Target, a DUF1653 domain-containing protein from an unclassified Mesorhizobium: MINRHLFHPDGRPVKVGDEVTSFRGEKYIVTGWEKTGRNRVYVRYPDETMSTEYFVSVFDLSWDSPPHA

Starting nanobody, numbered sequentially along the chain: QVQLQESGGGLVQAGGSLRLSCTTSGFTFSLDIVSWFRQAPGEEREFVGAILIEFDDTDYADSVKGRFTISRDNAKNTFYLQMNSLKTEDTAVYYCAAKAGRPLLGGKPEDYDYWGQGTQVTVSS

The predicted pose of the binder on its target:
Amino acid sequence: MINRHLFHPDGRPVKVGDEVTSFRGEKYIVTGWEKTGRNRVYVRYPDETMSTEYFVSVFDLSWDSPPHA
Amino acid sequence: QVQLQESGGGLVQAGGSLRLSCTTSGFTFSLDIVSWFRQAPGEEREFVGAILIEFDDTDYADSVKGRFTISRDNAKNTFYLQMNSLKTEDTAVYYCAAKAGRPLLGGKPEDYDYWGQGTQVTVSS
């Protein structure tokens, strides 16, 4: 219910501005994530300003707790 | 191309359960995301939930989370929406929608390439 946080596969916290790579090899920049229950991360292409949303698993990210069941 | 067909709609009492089906056909191997939307009279289509096919990862609107579950049966090319603890505000036409080529689009109707015709769900008190 409170702010959830995303983590990279190596355990580092995700930050706005981080580069992430999709399971299809495309690179994106993190612009945010859903704080309260949606399984979404917000990203943009490096050369664009508009964000879009994806499942966090597209970028091999995980939530702090509980793990997805 | 891909064709989608919803089924399983009907009339159900509040607190009841219903399972909708979305059967896919055509070039279905190219699909990345299947989503459910719903539309009540006089309203815009509303996101209900989605499944990312590659990882079976799911996302749900807050209004249905914990009550609705998306699953699939690969052998039947069918996606399910299991609706439990139904409320009168769940009354709507339910649509399945699909996106191919880019698994990276979100919960807006404009993000989806293929749509079914819809199935009516009516929840009575």

All structures were computed, and every effect on binding is a prediction rather than a measurement.

## Mutant 1

With L104→Y/Y112→F, the nanobody was predicted to bind more tightly than the starting sequence. In CDR3, L104 had only grazed target T52, E53 and Y54, whereas the larger tyrosine packed against T52 and Y54. Position 112 made no lasting contact in either form, so Y104 was the likelier contributor, although it was not tested alone here. Both substitutions were carried forward.

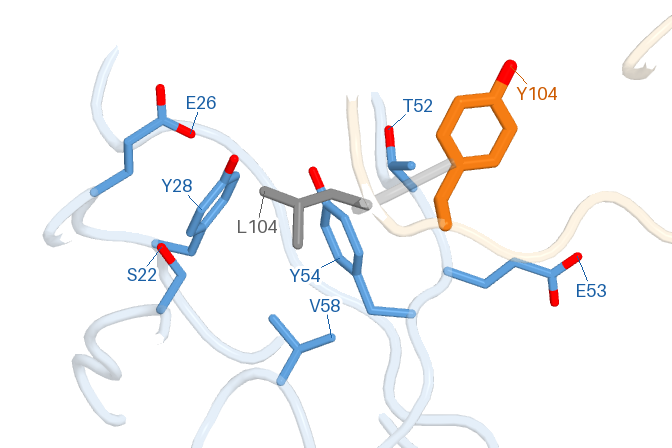
L104→Y near target T52, E53 and Y54, with the old side chain gray, the new one orange and target residues blue. These views use one predicted model apiece and draw its polar contacts as dashes; the text goes by what most predictions agree on, which may be fewer bonds.

## Mutant 2

The model suggested that L31→R/P103→D lowered affinity relative to the parent sequence. CDR1 position 31 stayed out of contact. At CDR3 position 103, aspartate exchanged proline's packing against target F23 for a salt bridge with R24, but lay near the negatively charged E26. Repulsion and lost packing may have outweighed the bridge, and the pair was dropped.

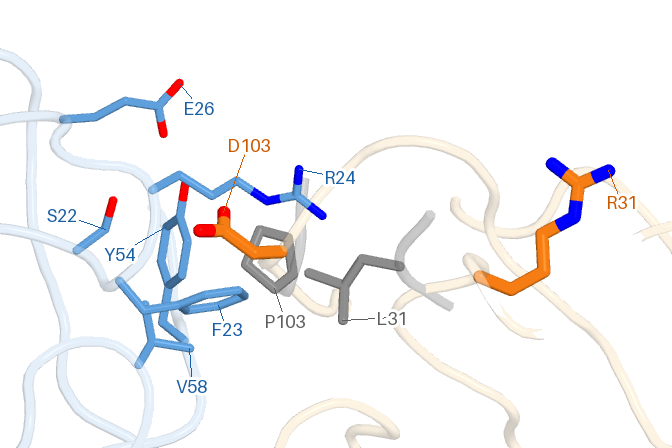
L31→R/P103→D, shown with target F23, R24 and E26.

## Mutant 3

Applied to the parent sequence, T58→A/R102→L was predicted to benefit binding. CDR2 position 58 kept its backbone hydrogen bond to target N39. In CDR3, arginine's hydrogen bond to target Y45 gave way to leucine packing against F23, R24 and Y54, a patch plausibly suited to a nonpolar side chain. Binder Y104 gained contacts with target R38, R40 and E53, while binder D59 lost its salt bridge to target R40, and L105 its packing against target F55. Both substitutions were retained, their separate effects unresolved.

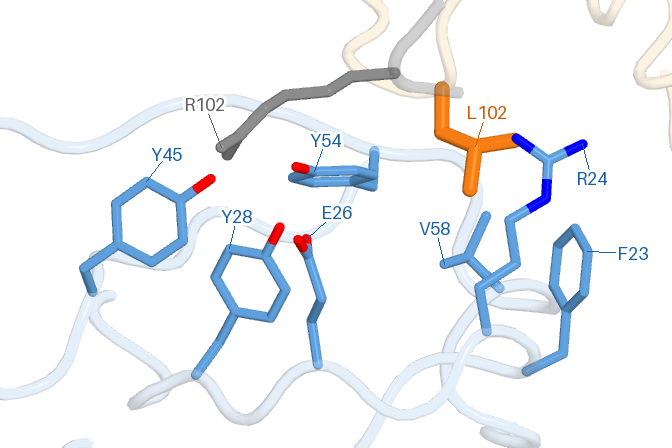
R102→L among target F23, R24, Y45 and Y54.

## Mutant 4

Under Y104→L, the interface was expected to become much weaker. Tyrosine had hydrogen-bonded to target R38, packed against R40 and F55, and paired with the E53 backbone. Leucine, lacking both ring and hydroxyl, yielded no reliable model of the complex. Y104 was kept.

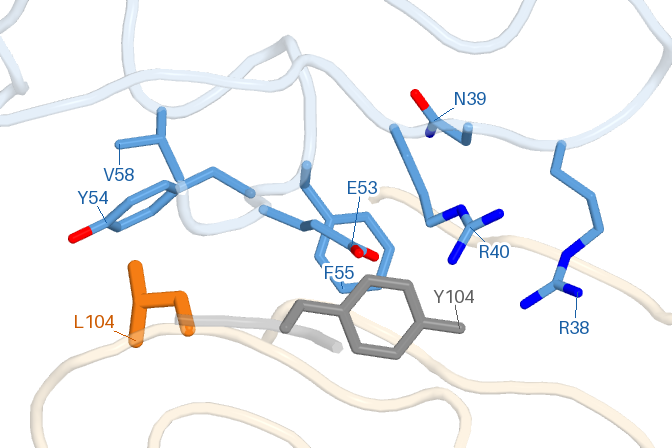
Y104→L overlaid on the parent pose, near target R38, R40, E53 and F55.

## Mutant 5

The L105→V mutant was computed to bind far more loosely than the parent sequence and was discarded. This CDR3 leucine had only skimmed target R40, T52 and E53; valine packed against E53 and bonded to its backbone. However, binder I33 lost contact with target F55, and Y104 its hydrogen bond to target R38. The β-branched residue may have shifted the loop.

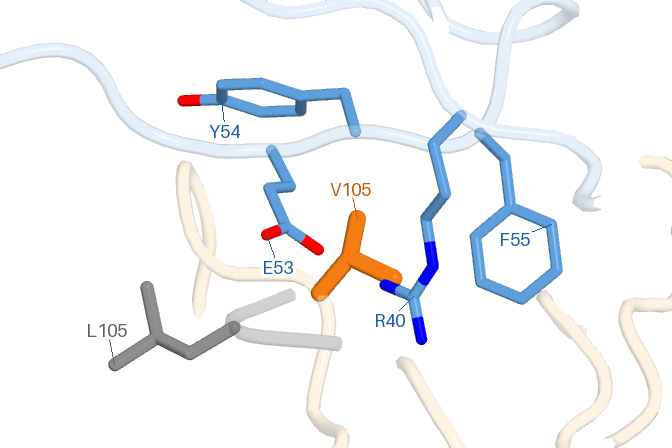
L105→V near target R40, E53 and F55, with the parent overlaid on the new pose.

## Mutant 6

Modelling indicated that F55→K, in the binder's CDR2, raised affinity. Lysine preserved phenylalanine's packing against target F23 and S57 and added a salt bridge with target D60. That charge pair probably outweighed the lost contact between binder D57 and target F55. K55 entered the parent sequence.

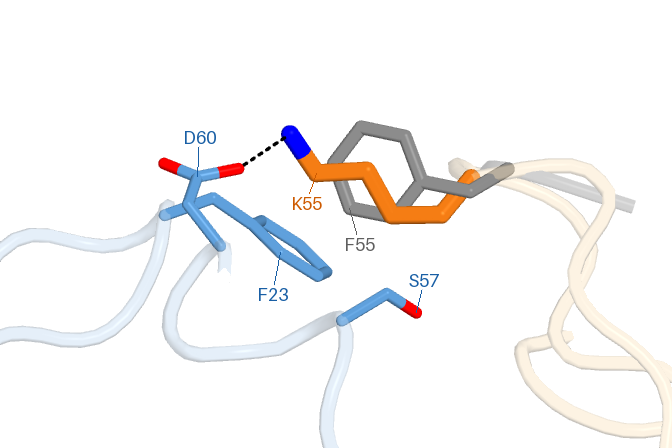
Binder F55→K beside target F23, S57 and D60.

## Mutant 7

In this background, D57→Y was predicted to be highly detrimental to binding. The CDR2 aspartate had hydrogen-bonded to target N39 and S57, and the mutant could not be placed with confidence. A bulky ring may not have fitted this polar site, and D57 was retained.

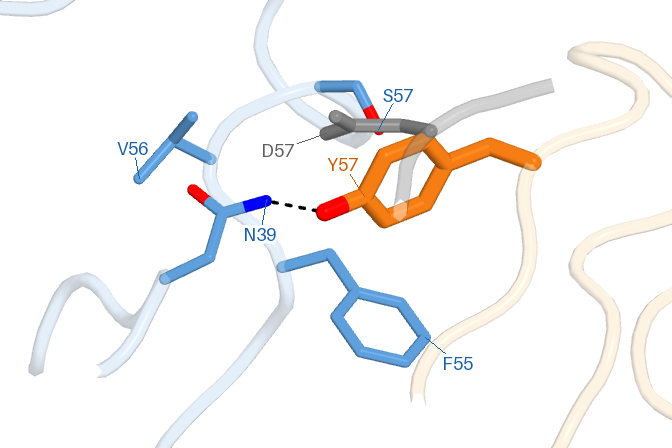
D57→Y near target N39, F55 and S57.

## Mutant 8

Under P103→E/Y104→A, the modelled interface became weaker. Glutamate packed against target Y54 as proline had. Alanine kept tyrosine's packing partners and backbone bond but could not hydrogen-bond to target R38. Binder G106 also lost its bond to R38, and L105 its packing against target E53. A restored salt bridge from binder D59 to target R40 apparently did not compensate, and neither substitution was kept.

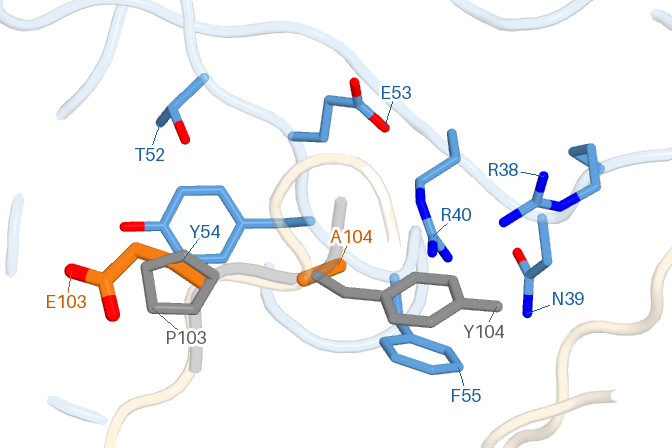
P103→E/Y104→A with target R38, R40, E53 and Y54.

## Mutant 9

With I33→L/L105→I, predicted binding was far looser than for the parent sequence. CDR1 position 33 still packed against target F55, while position 105 moved from target E53 to R40 and F55. Despite some gains elsewhere, binder L102 lost target R24 and Y54, and Y104 its bond to target R38, suggesting an unfavorable CDR3 rearrangement. The pair was discarded.

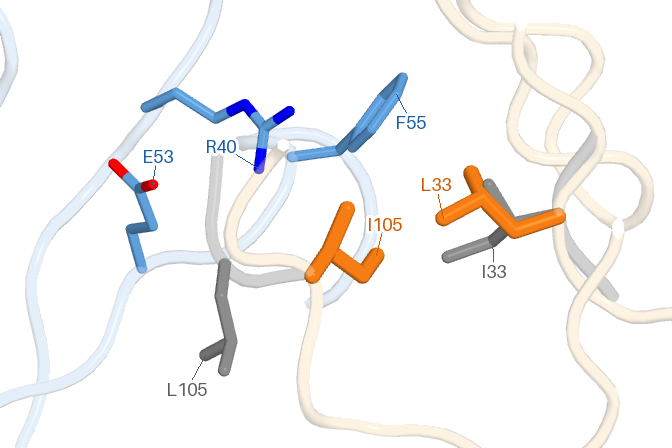
I33→L/L105→I near target R40, E53 and F55, with the parent overlaid on the new pose.

## Mutant 10

The model suggested that D59→A left affinity much lower. This CDR2 aspartate had formed a salt bridge with target R38, bonded to the N39 backbone, and packed against both and F55. Alanine kept only the F55 contact. Binder F47 and Y104 also lost contacts with target R38, and K65 with target G37, so the carboxylate probably organized a wider network. D59 was retained.

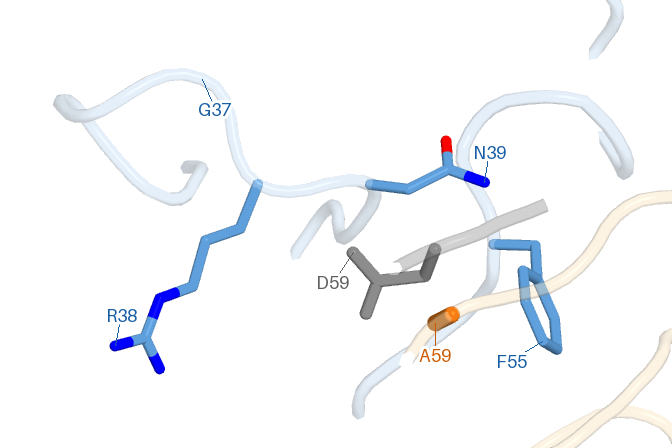
D59→A beside target G37, R38, N39 and F55.

## Mutant 11

Applied to CDR2, L52→F was predicted to impair binding and was not adopted. Leucine had packed against target F55 alone, whereas phenylalanine also reached F23, S57 and V58. However, binder K55 lost its packing against target F23, and L105 against target E53. The ring may have gained contacts at other residues' expense.

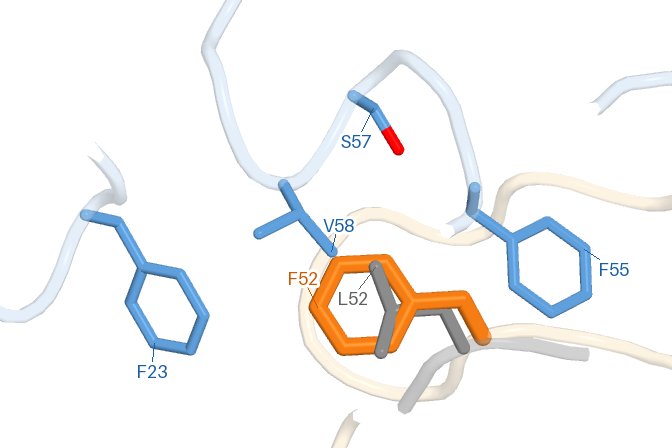
L52→F among target F23, F55, S57 and V58.

## Mutant 12

Under L52→V, the interface was expected to weaken sharply. No dependable bound arrangement emerged, leaving the cause uncertain, although valine may have been too short to reach target F55 as leucine did. L52 was kept.

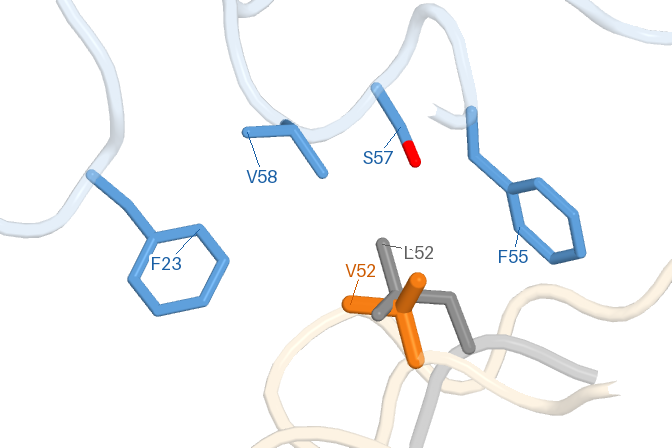
L52→V with target F23, F55, S57 and V58.

## Mutant 13

The L52→W/Y104→Q mutant was computed to bind far more loosely than the parent sequence. Both original residues had packed against target F55, and their replacements gave no trustworthy pose. Excess bulk at 52, loss of the ring at 104, or both could have been responsible. Neither substitution was retained.

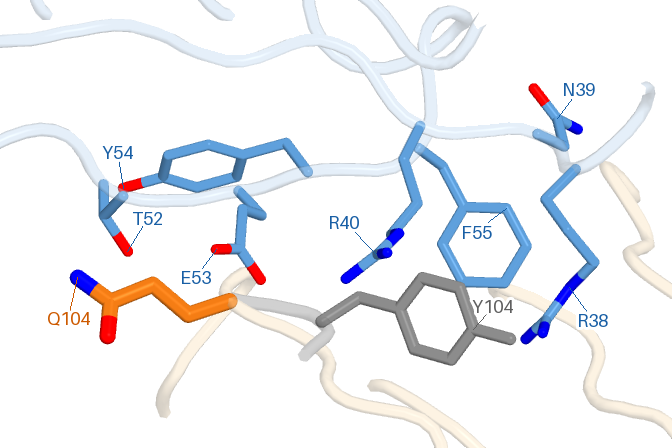
Y104→Q overlaid on the parent pose, near target R38, R40, Y54 and F55.

## Mutant 14

Modelling indicated that D32→S/L105→I greatly reduced affinity. In CDR1, serine gave up aspartate's salt bridge with target R24. Position 105 shifted its packing from target E53 to R40, Y54 and F55, while binder L102 lost target F23, R24 and Y54. The disturbance of L102 in both I105 mutants implicated isoleucine without isolating it. The pair was dropped.

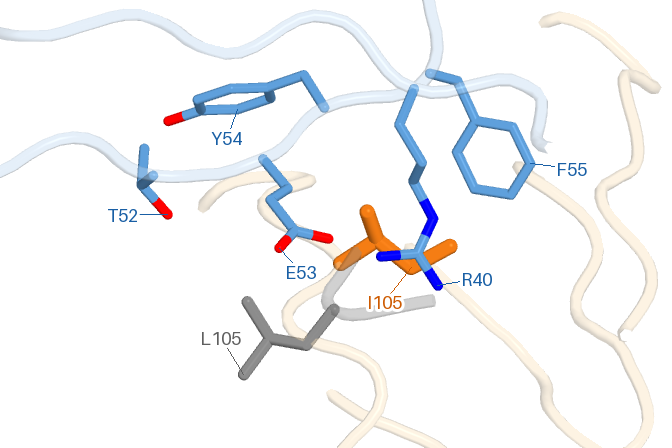
L105→I near target R40, E53, Y54 and F55.

## Mutant 15

Applied alone, Y104→A was predicted to be strongly detrimental to binding and was rejected. Tyrosine's hydrogen bonds and packing dwindled to glancing contact with target T52 and E53. Binder I33 also lost target F55, and G106 its bond to target R38. Why alanine had stayed better seated alongside E103 in mutant 8 was unclear.

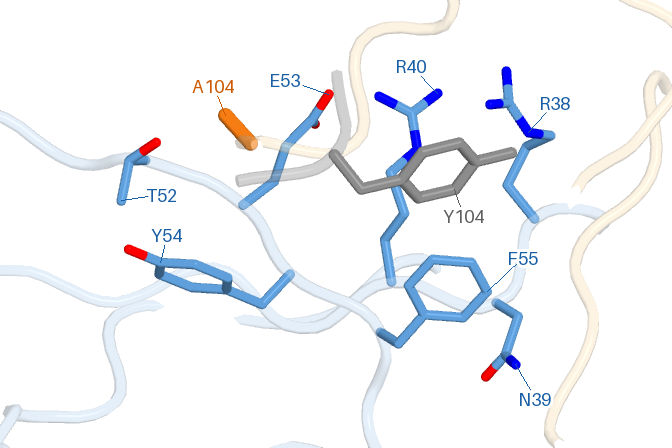
Y104→A with target R38, T52, E53 and F55.

## Mutant 16

Under D57→A/L102→F, the modelled interface became far weaker, and no convincing complex was obtained. Alanine removed the carboxylate that had bonded to target N39 and S57, while phenylalanine may have crowded leucine's site against target F23, R24 and Y54. The effects could not be separated, and neither substitution was kept.

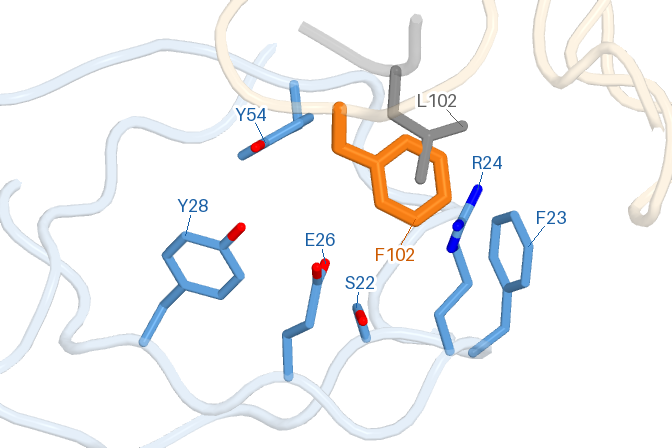
L102→F beside target F23, R24 and Y54.

## Final sequence and target preferences

The best design was mutant 6, carrying F55→K/T58→A/R102→L/L104→Y/Y112→F. Its predicted binding was far better than that of the starting nanobody, with moderate confidence in the modelled interface.

Final sequence: QVQLQESGGGLVQAGGSLRLSCTTSGFTFSLDIVSWFRQAPGEEREFVGAILIEKDDADYADSVKGRFTISRDNAKNTFYLQMNSLKTEDTAVYYCAAKAGLPYLGGKPEDFDYWGQGTQVTVSS

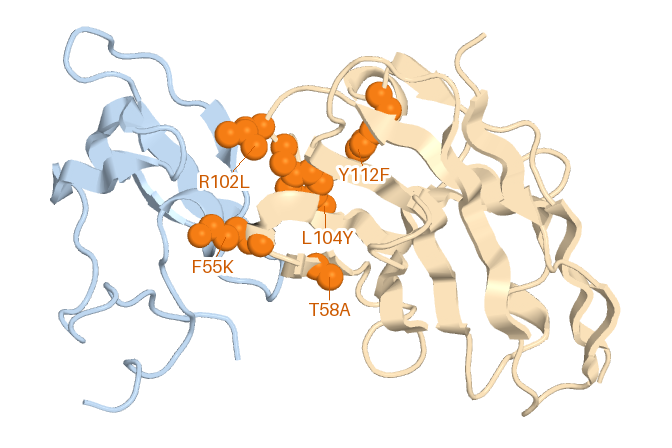
The final complex, with the target pale blue, the binder pale orange and substituted side chains as orange spheres.

The predictions favored nonpolar packing against the target's aromatic F23, Y54 and F55, supplied by binder I33, L52, L102, P103 and Y104, with the tyrosine also hydrogen-bonding to target R38. Around this patch they favored complementary polar groups: binder D59 against target R38 and N39, D57 against target N39 and S57, K55 against target D60 and, less certainly, D32 against target R24.

They disfavored removing the carboxylates at binder positions 57 and 59, replacing Y104, and exchanging L52 for valine or an aromatic residue. Every mutant with a β-branched residue at 105 or an acid at 103 also fared worse, although most carried a second substitution. New local contacts were generally not favored when they came at the cost of L102 packing or the network around target R38.